The target is a peptidase C1A papain C-terminal domain-containing protein from Euteleostomi.

Target sequence: VAITFCLPNGTCHYNPATRAATCSKFVELPYADEAALKDAVANIGPVSVAIDAKQPSFFLYRSGVYDDPRCTGDTNHAVLAIGYGTLDGKDFWLVKNSWGEYFGDKGYIRMSRNKGNHCGIASYGSYPQI

Starting binder sequence: RIITLRPMYFGSDEDDEEYRRRYGPSPEDLSPEELAELEREAAEVMEAMEKGRAKPVDPDGLPDESPMEAYFRAQAEGRSTTFEID

All structures and outcomes here are computed predictions of the binding interface, not measurements.

## Variant 1

Changing the starting binder by M8→F + M46→I is predicted to be very harmful. In the parent sequence, loop residue M8 lies against target L60 and R62, while M46 in helix 2 covers target P56 and F59. The variant cannot be placed reliably, so neither replacement's contacts are known.

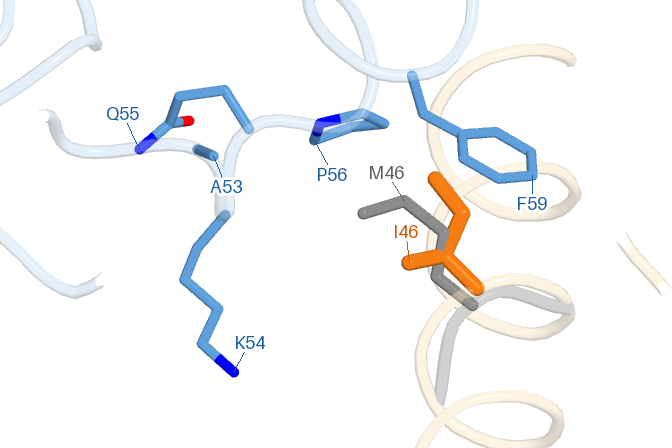
M46→I is overlaid on the parent pose near target P56 and F59, with the old side chain gray, the new one orange and target residues blue. These views use one predicted model apiece and draw its polar contacts as dashes; some don't hold up in repeat predictions, and the text doesn't count them.

## Variant 2

With M49→A + R73→Y + Q75→W, predicted binding is much weaker. Binder M49 in helix 2 originally meets target F59; in helix 3, R73 rests on target Y102 and Q75 grazes target R62. No dependable binding mode emerges, leaving the responsible change unclear.

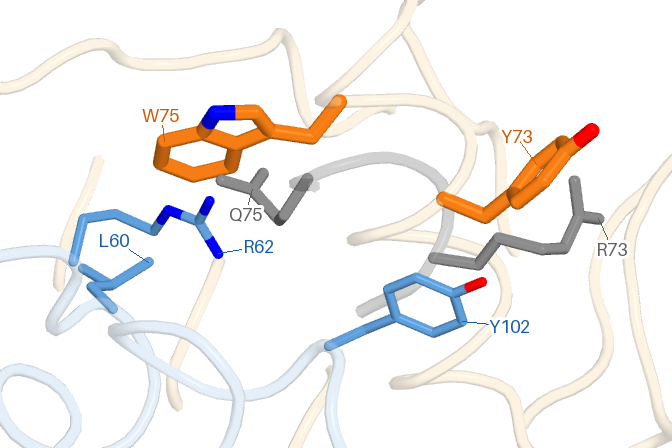
Q75→W and R73→Y are overlaid on the parent pose beside target L60, R62 and Y102.

## Variant 3

M46→I + A76→N is expected to reduce affinity sharply. Binder I46 keeps target F59 but loses P56, perhaps because isoleucine is shorter and stiffer than methionine. In helix 3, N76 touches target Y102 as alanine did. The pose shifts, and three binder–target pairs separate: M8–R62, A42–L60 and the E39–R70 salt bridge.

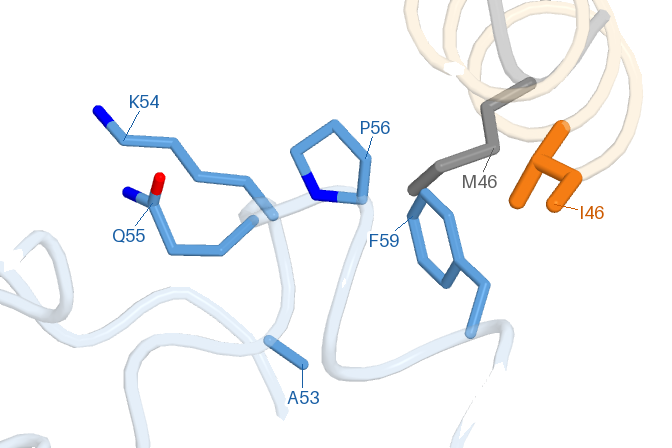
M46→I is shown with target K54, P56 and F59.

## Variant 4

M8→F + A76→N is predicted to be highly damaging. The binder's new phenylalanine retains target L60 but not R62, and N76 simply maintains contact with target Y102. That small difference does not explain so large a decline.

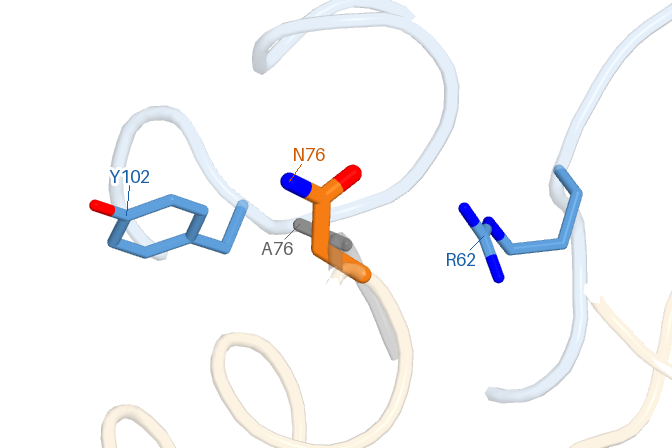
A76→N is shown with target R62 and Y102.

## Variant 5

Predicted binding is far weaker for L5→Q + M46→Q, which has no convincing placement. Binder L5, in the first strand, only brushes target F59, whereas M46 sits against both P56 and F59. Polar amides are plausibly poor partners for this nonpolar surface.

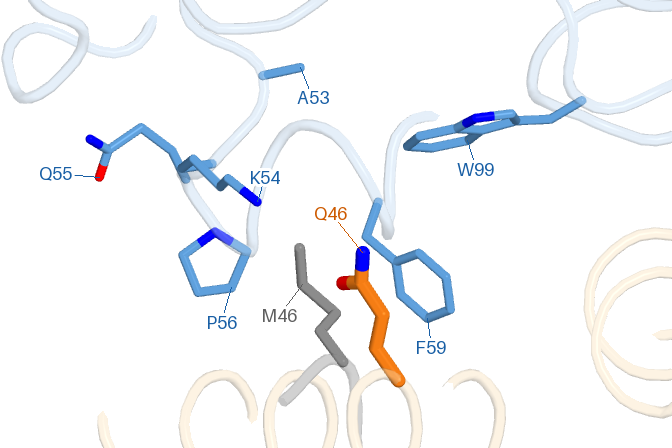
M46→Q is shown among target K54, P56, F59 and W99.

## Variant 6

M46→L + F72→Q is predicted to be severely harmful, and the binding geometry becomes uncertain. Binder F72 in helix 3 normally touches four target aromatics: F59, W99, Y102 and F103. Glutamine probably cannot replace that ring, although the change at 46 may contribute too.

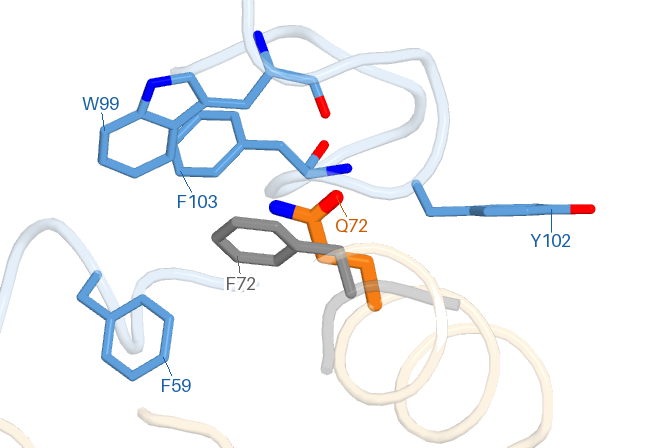
F72→Q is shown with target F59, W99, Y102 and F103.

## Variant 7

R73→Y + A76→N is predicted to be helpful, and this variant becomes the parent sequence. Binder Y73 keeps the contact with target Y102, now pairing two aromatic residues. N76 also touches Y102 and adds hydrogen bonds to its backbone and to target R62, which alanine's side chain cannot make.

Both changes appeared in poorer variants with other partners, and N76 lacked these bonds in variants 3 and 4. The benefit therefore seems to depend on context and cannot be assigned to either change alone.

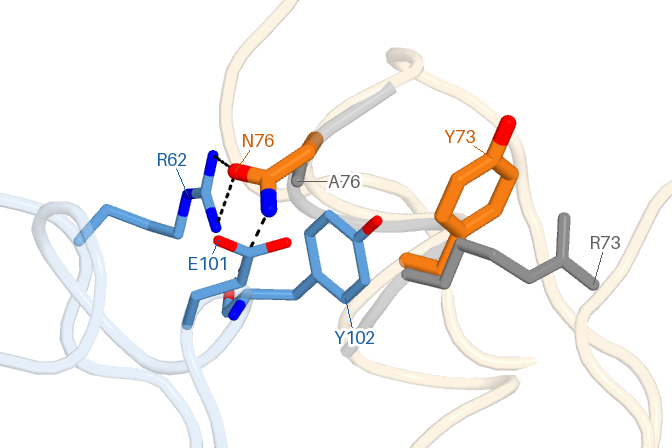
A76→N and R73→Y are shown with target R62, E101 and Y102.

## Variant 8

On the new parent sequence, F72→L + Q75→D is expected to reduce affinity greatly. No reliable complex is modelled. Aspartate could in principle attract target R62, which binder Q75 only skims, but leucine may be too small to fill F72's place among the target's aromatics.

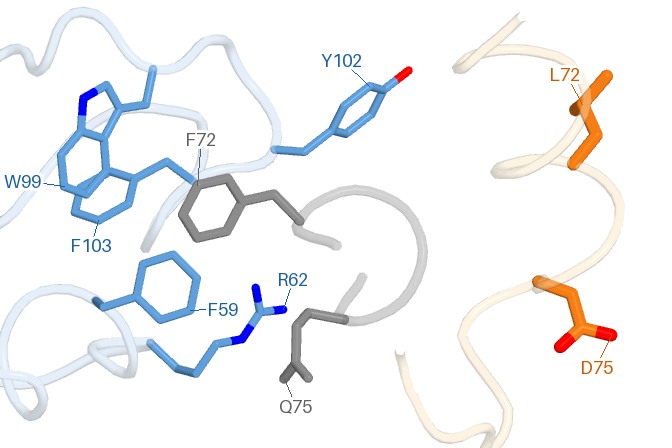
F72→L and Q75→D are overlaid on the parent pose near target F59, R62, W99, Y102 and F103.

## Variant 9

M46→F + M68→L is predicted to be strongly damaging. Binder F46 keeps target F59 but trades P56 for L60, and L68 in helix 3 meets F59 instead of W99. Binder M49 and Y71 lose target F59, while binder L38 loses target L60. The new side chains may crowd their neighbors away from this patch.

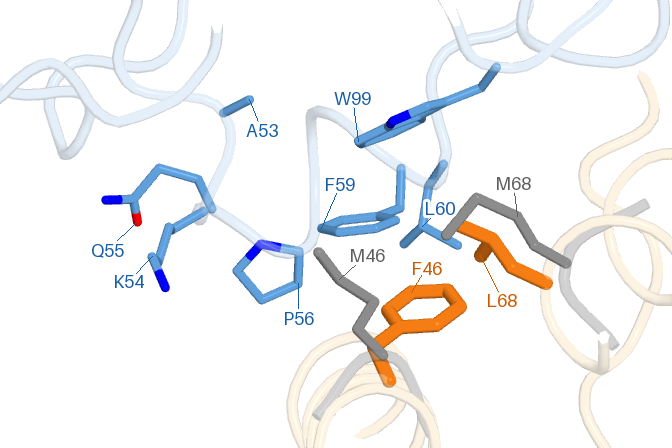
M46→F and M68→L are shown with target P56, F59, L60 and W99.

## Variant 10

For M46→L + F72→I, predicted binding is much weaker, with no trustworthy pose. Both binder positions originally touch target F59 and both stay hydrophobic, which suggests that shape and reach matter here as well.

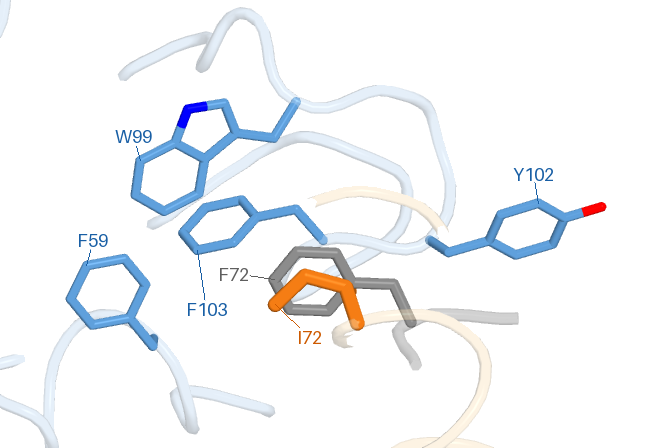
F72→I is shown with target F59, W99, Y102 and F103.

## Variant 11

A43→W + E50→Y + N76→Y is predicted to be very harmful, leaving the binder's placement unresolved. In helix 2 of the parent sequence, A43 touches target P56 and E50 forms a salt bridge with target K54. The changes add bulk at the first site, remove charge at the second and replace the hydrogen-bonding amide of binder N76. Any of these could matter.

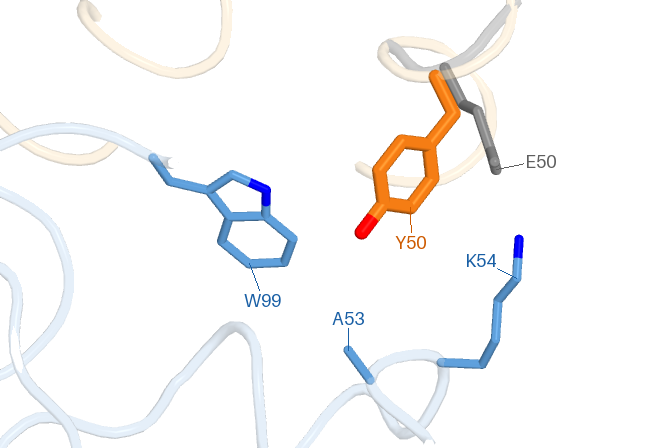
E50→Y is overlaid on the parent pose near target A53, K54 and W99.

## Variant 12

A43→Y + E50→R is expected to reduce affinity substantially, and it yields no credible pose. A large ring may not fit where the binder's alanine meets target P56. Arginine also puts a positive charge where glutamate paired with target K54, inviting repulsion.

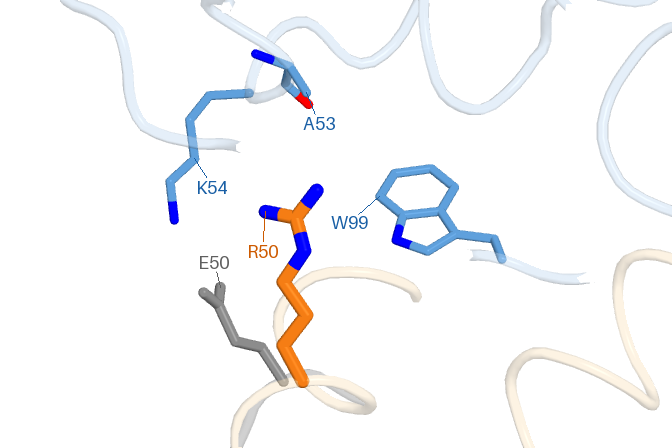
E50→R is overlaid on the parent pose near target A53, K54 and W99.

## Variant 13

E39→F + M46→Q is predicted to be highly damaging. Binder E39 in helix 2 touches target P56 and pairs with R70, despite the nearby negative charge of target D68. Phenylalanine cannot form that salt bridge, and glutamine makes binder position 46 polar. Without a dependable pose, the details remain unknown.

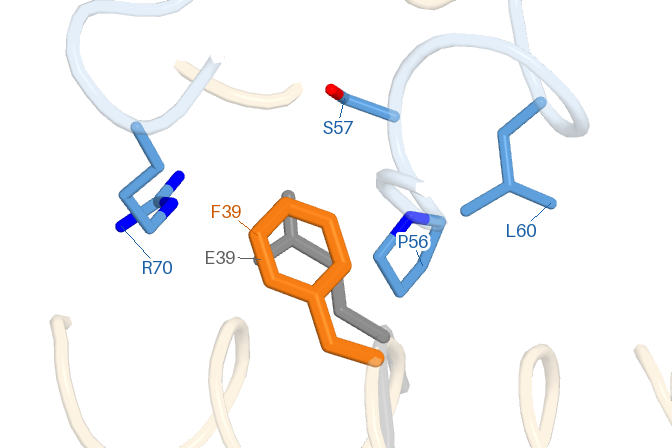
E39→F is shown with target P56, L60 and R70.

## Variant 14

Predicted binding is far weaker with L38→N + E39→R + M49→P, and no clear docking arrangement appears. The binder loses a leucine that contacts target L60 and reverses the charge facing target R70. Proline, replacing the methionine beside target F59, may also distort helix 2.

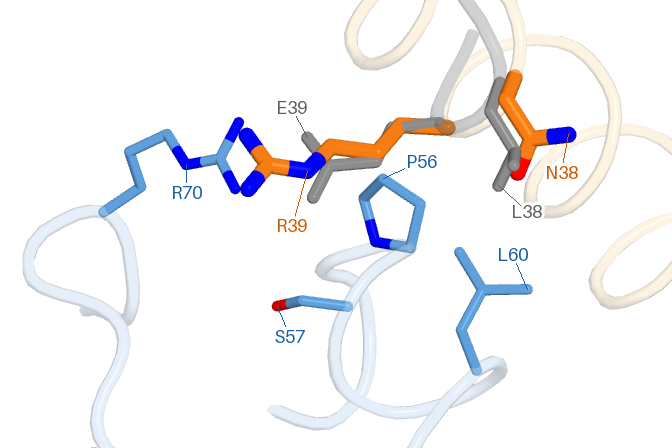
E39→R and L38→N are overlaid on the parent pose near target P56, L60 and R70.

## Variant 15

F72→N + Y73→V + N76→W is predicted to be severely harmful. All three original binder residues touch target Y102, and the variant cannot be positioned with confidence. Losing two rings and the amide at 76 plausibly dismantles this face of helix 3.

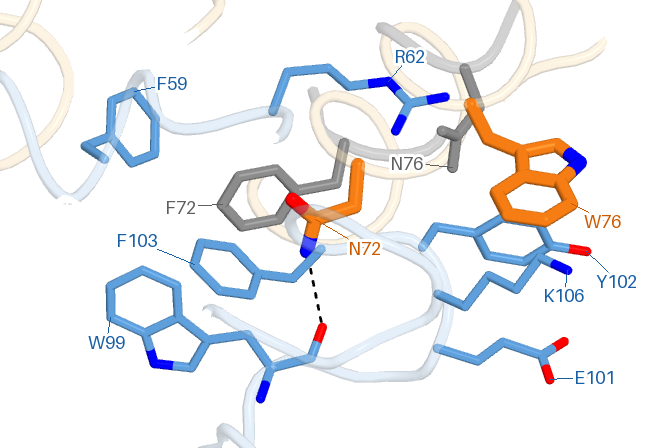
F72→N and N76→W are shown with target F59, R62, W99, Y102 and F103.

## Variant 16

E69→A + Y73→S is expected to reduce affinity markedly, and the modelled placement is unreliable. In helix 3, binder E69 has only glancing contact with target Y102, while Y73 lies against it. Two smaller side chains may leave that ring poorly covered.

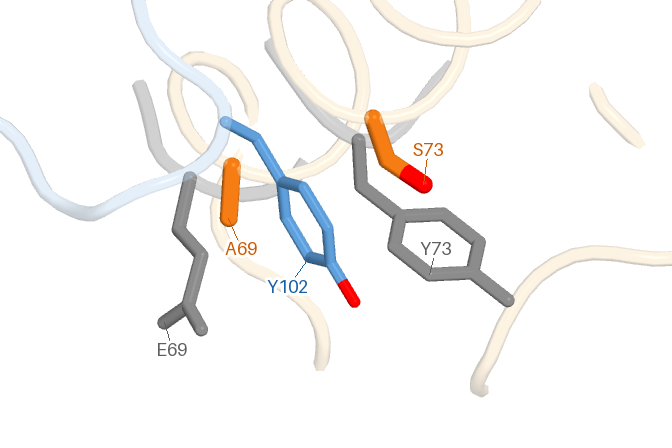
Y73→S and E69→A are shown beside target Y102.

## Variant 17

With A42→W + M49→Y + Y73→F, predicted binding is much weaker and no firm pose is found. Binder A42 in helix 2 and M49 originally meet target L60 and F59, respectively. Large rings there could overcrowd the interface, though losing the hydroxyl of binder Y73 cannot be ruled out as a cause.

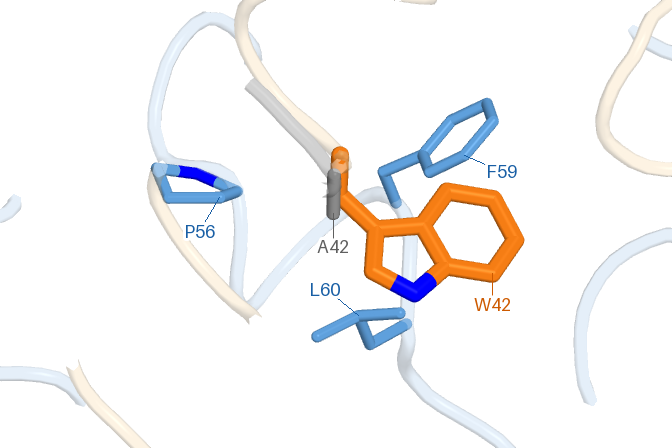
A42→W is overlaid on the parent pose near target P56, F59 and L60.

## Variant 18

A42→I + M49→V + Q75→E is predicted to be advantageous, and the changes are kept. Binder I42 reaches target P56, F59 and L60, where alanine touched only L60. E75 turns a marginal contact with target R62 into a salt bridge. V49 has no persistent target contact, so methionine's contact with F59 appears dispensable in this setting.

Elsewhere, the binder–target pairs Y9–L60, M46–K54 and M68–F59 form, while M8–R62 and L38–L60 disappear. Binder E39 also no longer sits close to target D68. Fuller hydrophobic coverage and better charge pairing are likely reasons for the gain, but no single change is isolated.

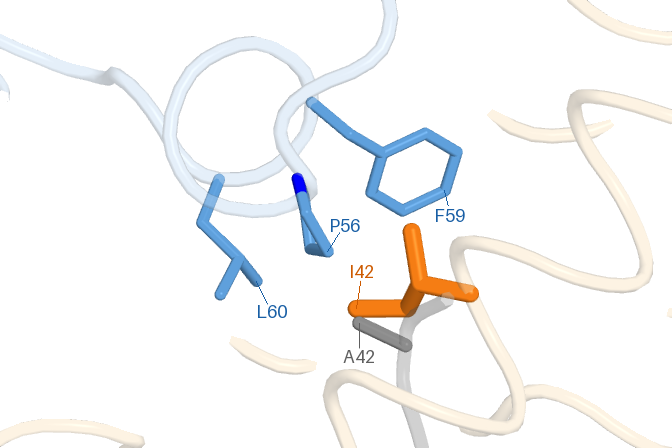
A42→I is shown with target P56, F59 and L60.

## What the predictions favor

The best design is variant 18, carrying A42→I + M49→V + R73→Y + Q75→E + A76→N. Its interface is modelled with confidence, and its predicted binding is much stronger than that of the starting binder.

Final binder sequence: RIITLRPMYFGSDEDDEEYRRRYGPSPEDLSPEELAELEREIAEVMEAVEKGRAKPVDPDGLPDESPMEAYFYAENEGRSTTFEID

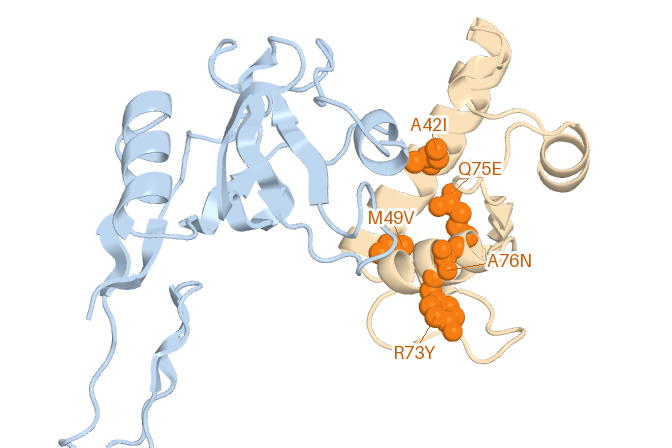
The final complex shows the target in pale blue and the binder in pale orange, with side chains that differ from the start as orange spheres.

The predictions favor nonpolar coverage of target F59, which binder L5, M8, I42, M46, M68, Y71 and F72 all touch. A medium-sized hydrophobe at binder position 42 also covers target P56 and L60. Methionine at 46 and phenylalanine at 72 are worth keeping: every variant replacing either fares far worse, although always alongside other changes.

Around target W99 and Y102, the favored binder residues are M68 and E69 for the former, Y73 and N76 for the latter, and F72 spanning both. N76 keeps its contact in the final model but not its earlier hydrogen bonds. Glutamates at binder positions 39 and 75 complement target R70 and R62, and binder Y9 hydrogen-bonds to the backbone of target L60.

On the evidence of these combined changes, the predictions argue against large rings at binder positions 42, 43 and 76, polar replacements at 46 and 72, small residues at 73, and positive charges facing target R70 or K54.